A binder at this site has to satisfy a chemically mixed surface. The target, an EthD domain-containing protein from Mycobacteriales, presents helical residues beside a loop, with greasy side chains lying among amides and carboxylates. The problem is to cover the nonpolar parts without leaving polar groups stripped of water and short of a partner.

Target sequence: MSAAVLFAWSSPTSQETDAEFNQWYDTVHAPQVKEAIGTEVRLNRYLLSEPNADNAATVPRYLAVYEFSDTDVATAHAALMGAFKGRKFDMSPTIDSKAGSMQWYTPVQ

Starting binder, a nanobody of 114 residues: QVQLVETGGGLVQPGGSLRLSCTASGFTLSLKSNTWYRQAPGKQRELVAVILTGSGKPNYTDSVRGRFTISRDNTKNMVYLQMNSLKPEDTAVYYCNVVGNTSWGQGTQVTVSS

The two are predicted to dock like this:
């Protein structure tokens, strides 16, 4: 199986919902994503850090990097979409539903 | 309107145990992931434990991992928090909820005092 990576961007609805958003992400959302894709998923989370203060966001933006060793992009994507269709995710009102995006990558080598 | 009722709190000595119970009127708790939160005086409410819908897999904050156990009885529409090896820092009002719900019950007081 080839290694693959999912970059999942998300944001809370505001600065005030940031703490609750992160608690939900770490304890509910990420585990449900891992369950949908498989047990061989590693997760690291990052806060967007804008070096140019003129471009600083007013609401935090987060990147979740999910790394897979036991599946490929097509299989993982289908599993994730199937879990969304099957209502396998408990969504928090603190996530900004309009701010998210996902990108899928495979190794160059 | 989801109405949550927490019970089972009380006064215990350090090292003691309590079992908290959560029930809801008008809602089936197993339809969503279930949570326990706690709030100590002057502090923000913090997550303690989660039991995921579907899989039933639990997750805990580091401060309670190994000491607390969340569980669910779907036939009784109840969620529990078994608290063992209680410490004074566990003193708080404990609340249950379901993920996505913004309404809170009155909670149940747990006091751990030597």
């Amino acid at each position: 199986m080839s290694a693959a990576v999912l970059f999942a961007w998300s944001s809370p609805t505001s600065q005030e919902t940031d703490a609750e958003f992160n608690q939900w992400y770490d304890t509910v959302h990420a585990p449900q994503v891992k369950e949908a894709i498989g047990t061989e998923v590693r997760l690291n989370r990052y806060l967007l850090s804008e070096p140019n203060a003129d471009n600083a966001a007013t609401v935090p933006r987060y990147l979740a990097v999910y790394e897979f060793s036991d599946t490929d992009v097509a299989t993982a994507h289908a599993a994730l979409m199937g879990a969304f269709k099957g209502r396998k995710f408990d969504m928090s009102p603190t996530i900004d539903s309009k701010a998210g995006s996902m990108q899928w990558y495979t190794p160059v080598q | 309107q989801v109405q949550l009722v927490e019970t089972g709190g009380g006064l215990v000595q350090p090292g003691g145990s309590l079992r908290l119970s959560c029930t809801a009127s008008g809602f089936t708790l197993s339809l969503k992931s279930n949570t326990w939160y706690r709030q100590a005086p002057g502090k923000q409410r913090e997550l303690v434990a989660v039991i995921l819908t579907g899989s039933g897999k639990p997750n805990y904050t580091d401060s309670v991992r190994g000491r607390f156990t969340i569980s669910r009885d779907n036939t009784k529409n109840m969620v529990y928090l078994q608290m063992n090896s209680l410490k004074p820092e566990d003193t708080a009002v404990y609340y249950c909820n379901v993920v996505g719900n913004t309404s809170w019950g009155q909670g149940t007081q747990v006091t751990v005092s030597s």

Numbering runs sequentially along each chain and follows no antibody scheme. All structures here are computed, and the rankings come from predictions of the interface, not from measured affinities.

In the starting model, the binder's Ser33 hydrogen-bonds to the target's Gln32 and Asp90, and its Ser55 to Glu35. The binder's Leu47 rests on the target's Gln23 and Thr27, while its Val50, Leu52 and Val99 gather around the target's Val28. Each variant makes one swap in the incumbent, the best design so far, and is compared with it.

## Variant 1: S55K

S55K, in CDR2, ranks worse. The binder's Ser55 donates a hydrogen bond to the target's Glu35, and lysine might seem a natural partner for that acid, yet the variant yields no reliable binding pose. The spacing may suit a short hydroxyl better than a long, flexible amine.

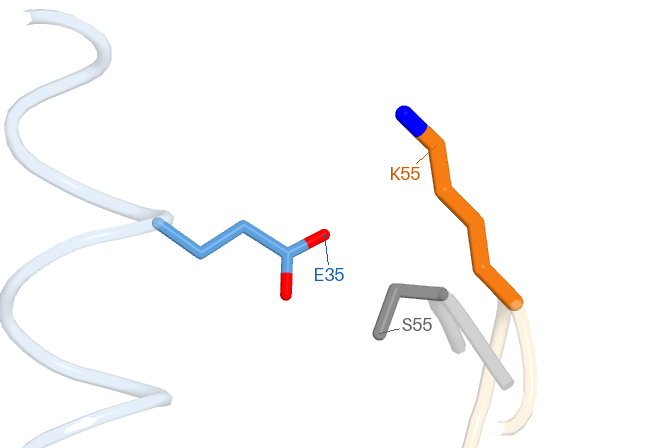
The S55K swap beside the target's Glu35, with the old side chain in gray, the new one in orange and target residues in blue. The close-ups each come from a single predicted structure, whose polar contacts are dashed; the text follows the consensus of the predictions, so the two can differ.

## Variant 2: K32G

With K32G, in CDR1, the ranking is essentially unchanged. Lysine and glycine both merely graze the target's Asp90. The binder's Ser33 loses its backbone hydrogen bond to Asp90, while its Tyr37 gains one to the target's Glu20 and its Gln44 to the backbone of Glu16. These shifts may offset one another, and the incumbent stays.

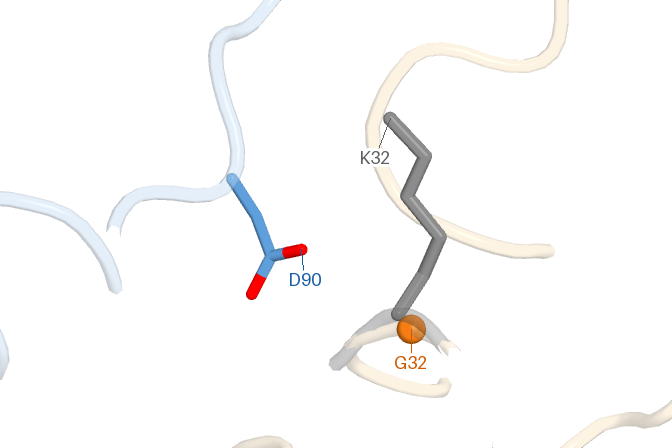
Binder swap K32G, shown with the target's Asp90.

## Variant 3: S33T

S33T, also in CDR1, ranks about level with the incumbent and is not kept. Threonine preserves serine's side-chain and backbone hydrogen bonds to the target's Asp90, but gives up the bond to Gln32 and adds contact with Val28. The binder's Tyr37 also bonds to the target's Glu20. This looks like an even trade.

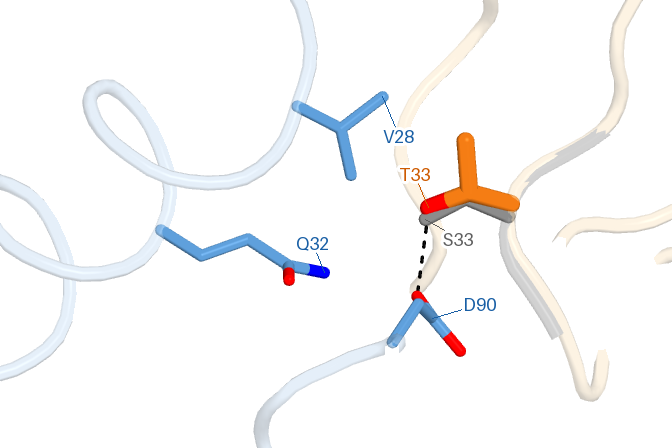
S33T among the target's Val28, Gln32 and Asp90.

## Variant 4: G100D

Predicted affinity is lower with G100D, in CDR3. Glycine sits at the edge of contact with the target's Met91 and Pro93, and with aspartate the complex cannot be modelled with confidence. A carboxylate may be unwelcome beside these nonpolar residues, or the loop may need glycine's backbone freedom.

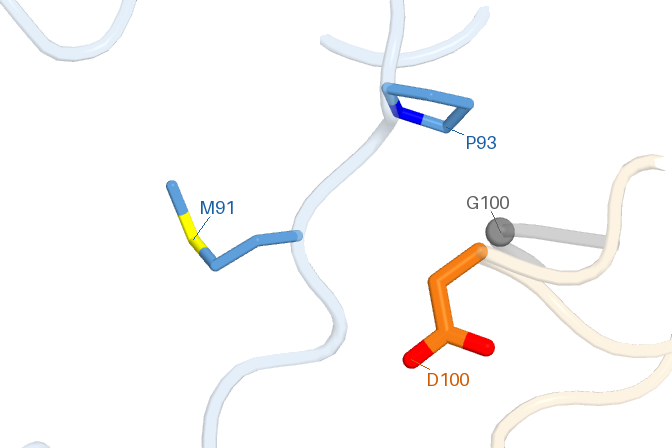
G100D next to the target's Met91 and Pro93.

## Variant 5: V99S

V99S ranks far lower. The binder's Val99, in CDR3, lies against the target's Val28 and Asp90, whereas the serine variant finds no dependable pose. Serine is smaller and polar, so it probably cannot supply the nonpolar cover that valine gives Val28.

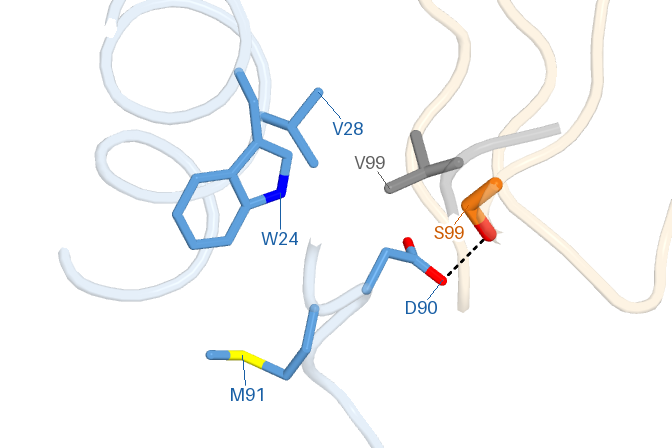
V99S with the target's Trp24, Val28, Asp90 and Met91.

## Variant 6: T53S

T53S, in CDR2, is predicted to bind better. Threonine only brushes the target's Gln32 and Asp90, but serine hydrogen-bonds to both. Each residue carries a hydroxyl, so the likely difference is that shedding the methyl lets it turn toward the amide and the carboxylate. This variant becomes the incumbent.

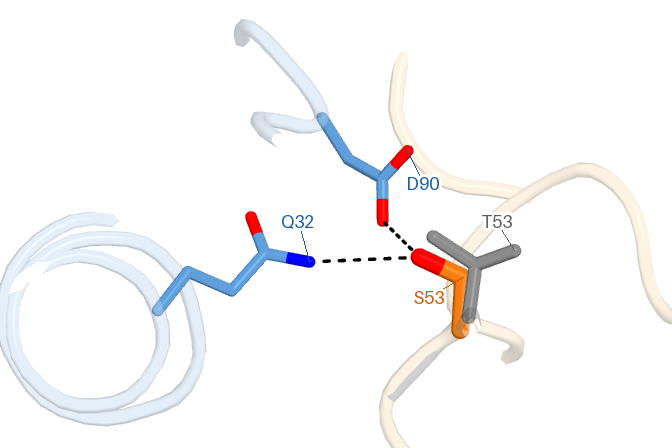
T53S facing the target's Gln32 and Asp90.

## Variant 7: V99L

On the T53S background, V99L ranks much worse. Valine's close contact in this incumbent is with the target's Asp90; leucine reaches Trp24 and Val28 as well, and the binder's Val50 settles against the target's Thr27. The added contacts do not explain the drop. Perhaps the position needs valine's compact, β-branched shape as well as its nonpolar character.

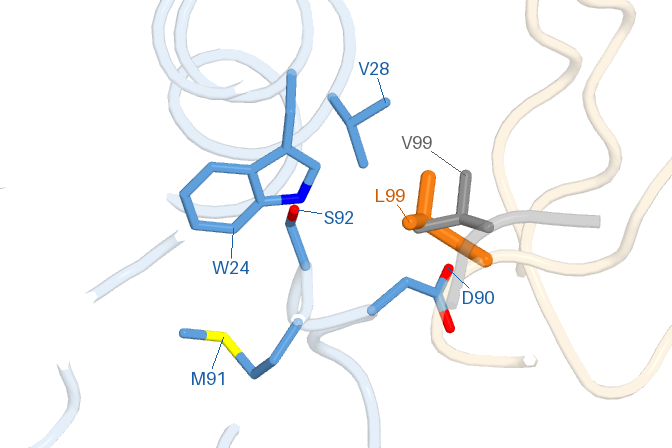
V99L alongside the target's Trp24, Val28, Asp90, Met91 and Ser92.

## Variant 8: L52V

The CDR2 swap L52V ranks lower. Leucine spans the target's Val28 and Gln32, while the shorter valine retains only Gln32. The binder's Ser33 and Val50 pick up contacts with Val28 and Thr27 respectively, but Ser33 loses its hydrogen bond to Gln32 and Ser55 its bond to Glu35. Leucine's length may help hold these neighbours in register.

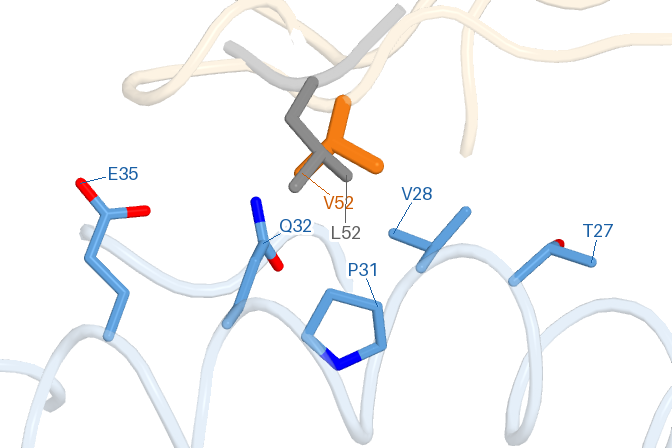
L52V against the target's Thr27, Val28, Pro31, Gln32 and Glu35.

## Variant 9: N59W

Predicted affinity is higher with N59W, in CDR2. Asparagine hydrogen-bonds to the backbone of the target's Thr27; tryptophan instead lies against that residue, and the binder's Val50 eases away from the target's Val28. A broad ring covering the helix surface plausibly gains more than a bond that competes with water. The new incumbent carries T53S+N59W.

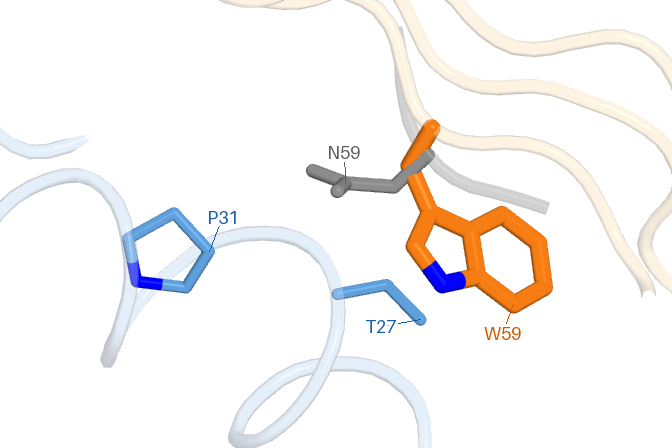
N59W near the target's Thr27 and Pro31.

## Variant 10: V50F

V50F, in CDR2, is predicted to bind far worse. The binder's Val50 now makes only glancing contact with the target's Thr27 and Val28, which might suggest room to fill. With phenylalanine, however, no credible pose emerges, so the space may be too tight for a rigid ring.

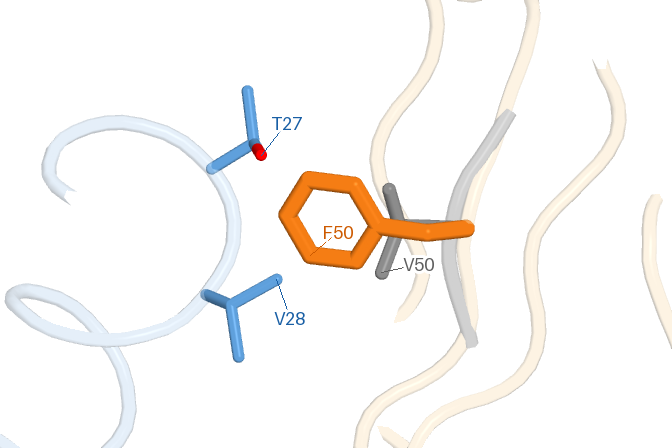
V50F laid onto the earlier design's pose, with the target's Thr27 and Val28.

## Variant 11: V50H

V50H ranks far below the incumbent. Where valine skims the target's Thr27 and Val28, histidine leaves the placement of the binder uncertain. Since a polar ring fares as poorly as a nonpolar one, bulk or shape is the likelier obstacle.

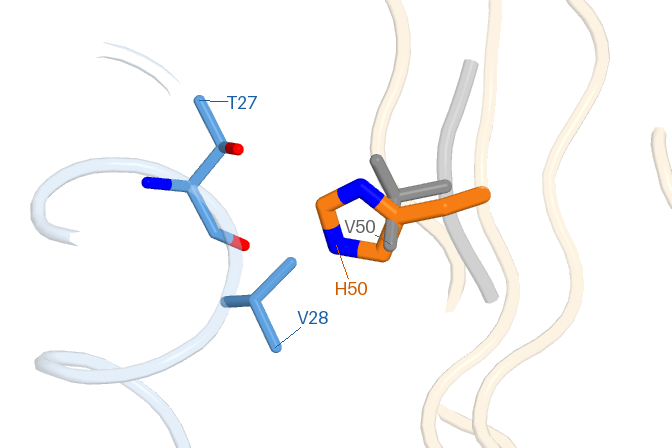
V50H beside the target's Thr27 and Val28.

## Variant 12: V99H

With V99H, the design ranks much lower. Histidine gives up valine's contact with the target's Val28, presses against Trp24, Asp90, Met91 and Ser92, and hydrogen-bonds to the backbone of Asp90 and Met91. Meanwhile the binder's Ser33 loses its bond to the target's Gln32. The ring may gain its hold on the loop at the expense of the fit against the helix.

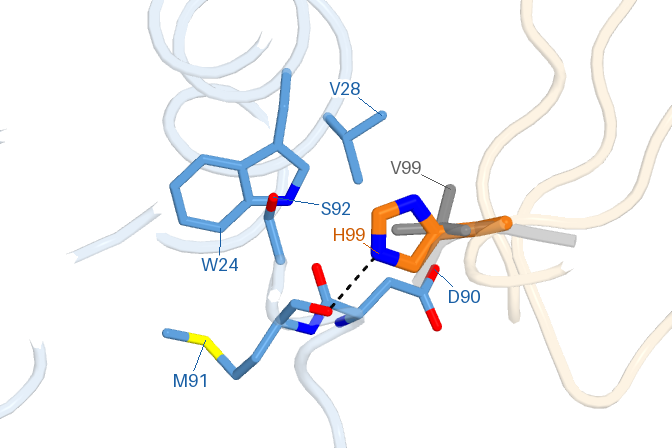
V99H amid the target's Trp24, Val28, Asp90, Met91 and Ser92.

## Variant 13: S53P

Predicted affinity is far lower for S53P. Serine's hydrogen bonds to the target's Gln32 and Asp90 vanish, and proline stays at the margins of those residues and Glu35. The binder's Ser33 also lets go of Gln32. Proline has no hydroxyl and restricts the backbone, and either could disrupt this polar cluster.

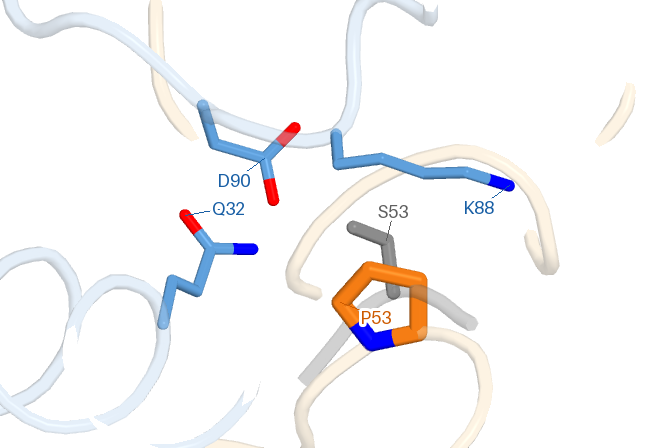
S53P with the target's Gln32, Lys88 and Asp90.

## Variant 14: V99M

V99M ranks worse. Methionine keeps valine's contacts with the target's Val28 and Asp90 and extends to Trp24, but the binder's Ser33 loses its hydrogen bond to the target's Gln32. The penalty is milder than for leucine or histidine, possibly because a flexible chain adapts more easily to a space best suited to valine.

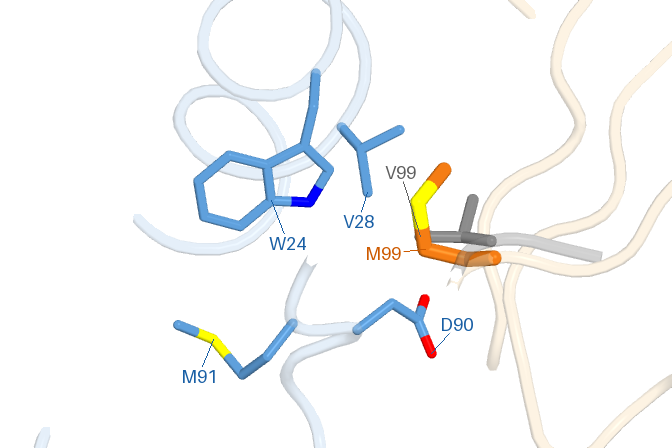
V99M near the target's Trp24, Val28, Asp90 and Met91.

## Variant 15: S33A

S33A is predicted to bind much worse. Alanine still touches the target's Asp90 and keeps the backbone hydrogen bond to it, but the side-chain bonds to Gln32 and Asp90 disappear with the hydroxyl. Threonine, which was tolerated in the starting design, kept its hydroxyl bonded to Asp90, suggesting that this is the more important link.

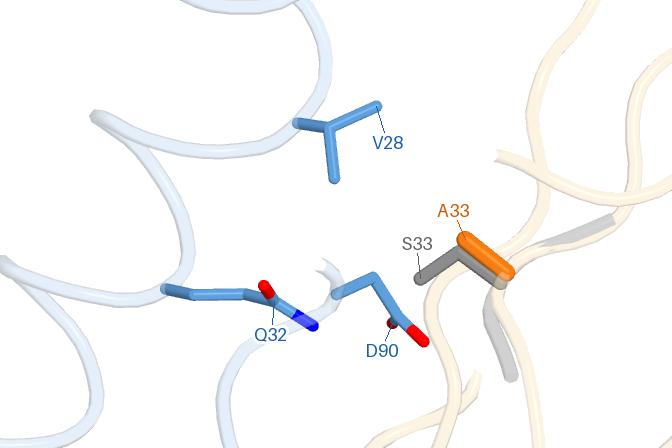
S33A among the target's Val28, Gln32 and Asp90.

## Variant 16: S55P

The S55P variant ranks lower. Proline rests against the target's Glu35 but cannot donate the hydrogen bond that serine does. Together with the lysine result, this suggests that the acid is best served by a short donor.

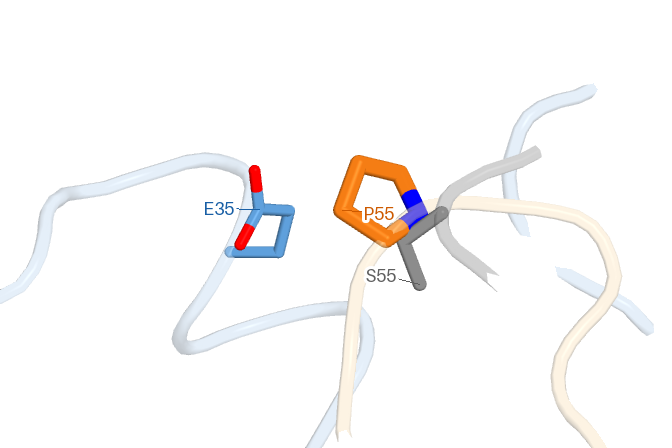
S55P next to the target's Glu35.

## What this target wants

The best design overall carries T53S+N59W. It ranks far better than the start, and its interface is predicted with confidence.

Final sequence: QVQLVETGGGLVQPGGSLRLSCTASGFTLSLKSNTWYRQAPGKQRELVAVILSGSGKPWYTDSVRGRFTISRDNTKNMVYLQMNSLKPEDTAVYYCNVVGNTSWGQGTQVTVSS

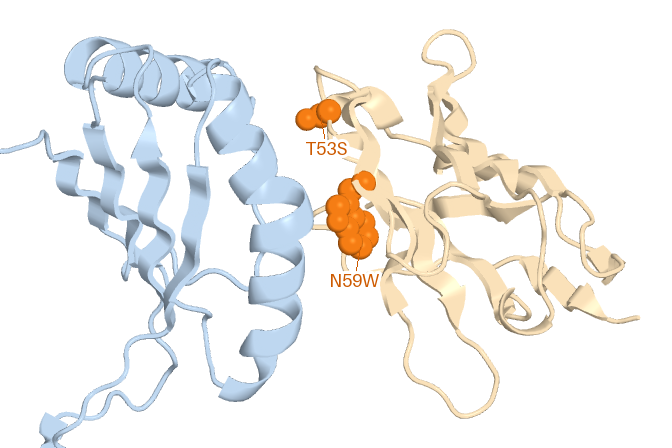
The whole final complex, with the target in pale blue, the binder in pale orange and the side chains that differ from the start as orange spheres.

The predictions favor small hydroxyl side chains opposite the target's Gln32, Asp90 and Glu35. At binder position 33, serine or threonine can bond to Asp90. At position 53, serine reaches both Gln32 and Asp90, and at position 55 it pairs with Glu35.

Along the helical surface, the predictions favor nonpolar side chains of well-matched size: leucine at binder position 52 across the target's Val28 and Gln32, valine at 99 against Val28 and Asp90, and tryptophan at 59 over Thr27. The framework's Leu47 also covers the target's Gln23 and Thr27, though it is never varied. The binder's Lys32 touches Asp90 in the final model, but glycine serves about as well in the starting design.

The models argue against removing the hydroxyl at binder positions 33, 53 or 55, shortening Leu52, placing a ring at 50 or an aspartate at 100, and replacing Val99 with either a small polar residue or a larger one. Extra contacts alone do not raise predicted affinity here, and new bulk is favored only where it appears to fit without disturbing the hydrogen bonds around the target's Gln32 and Asp90.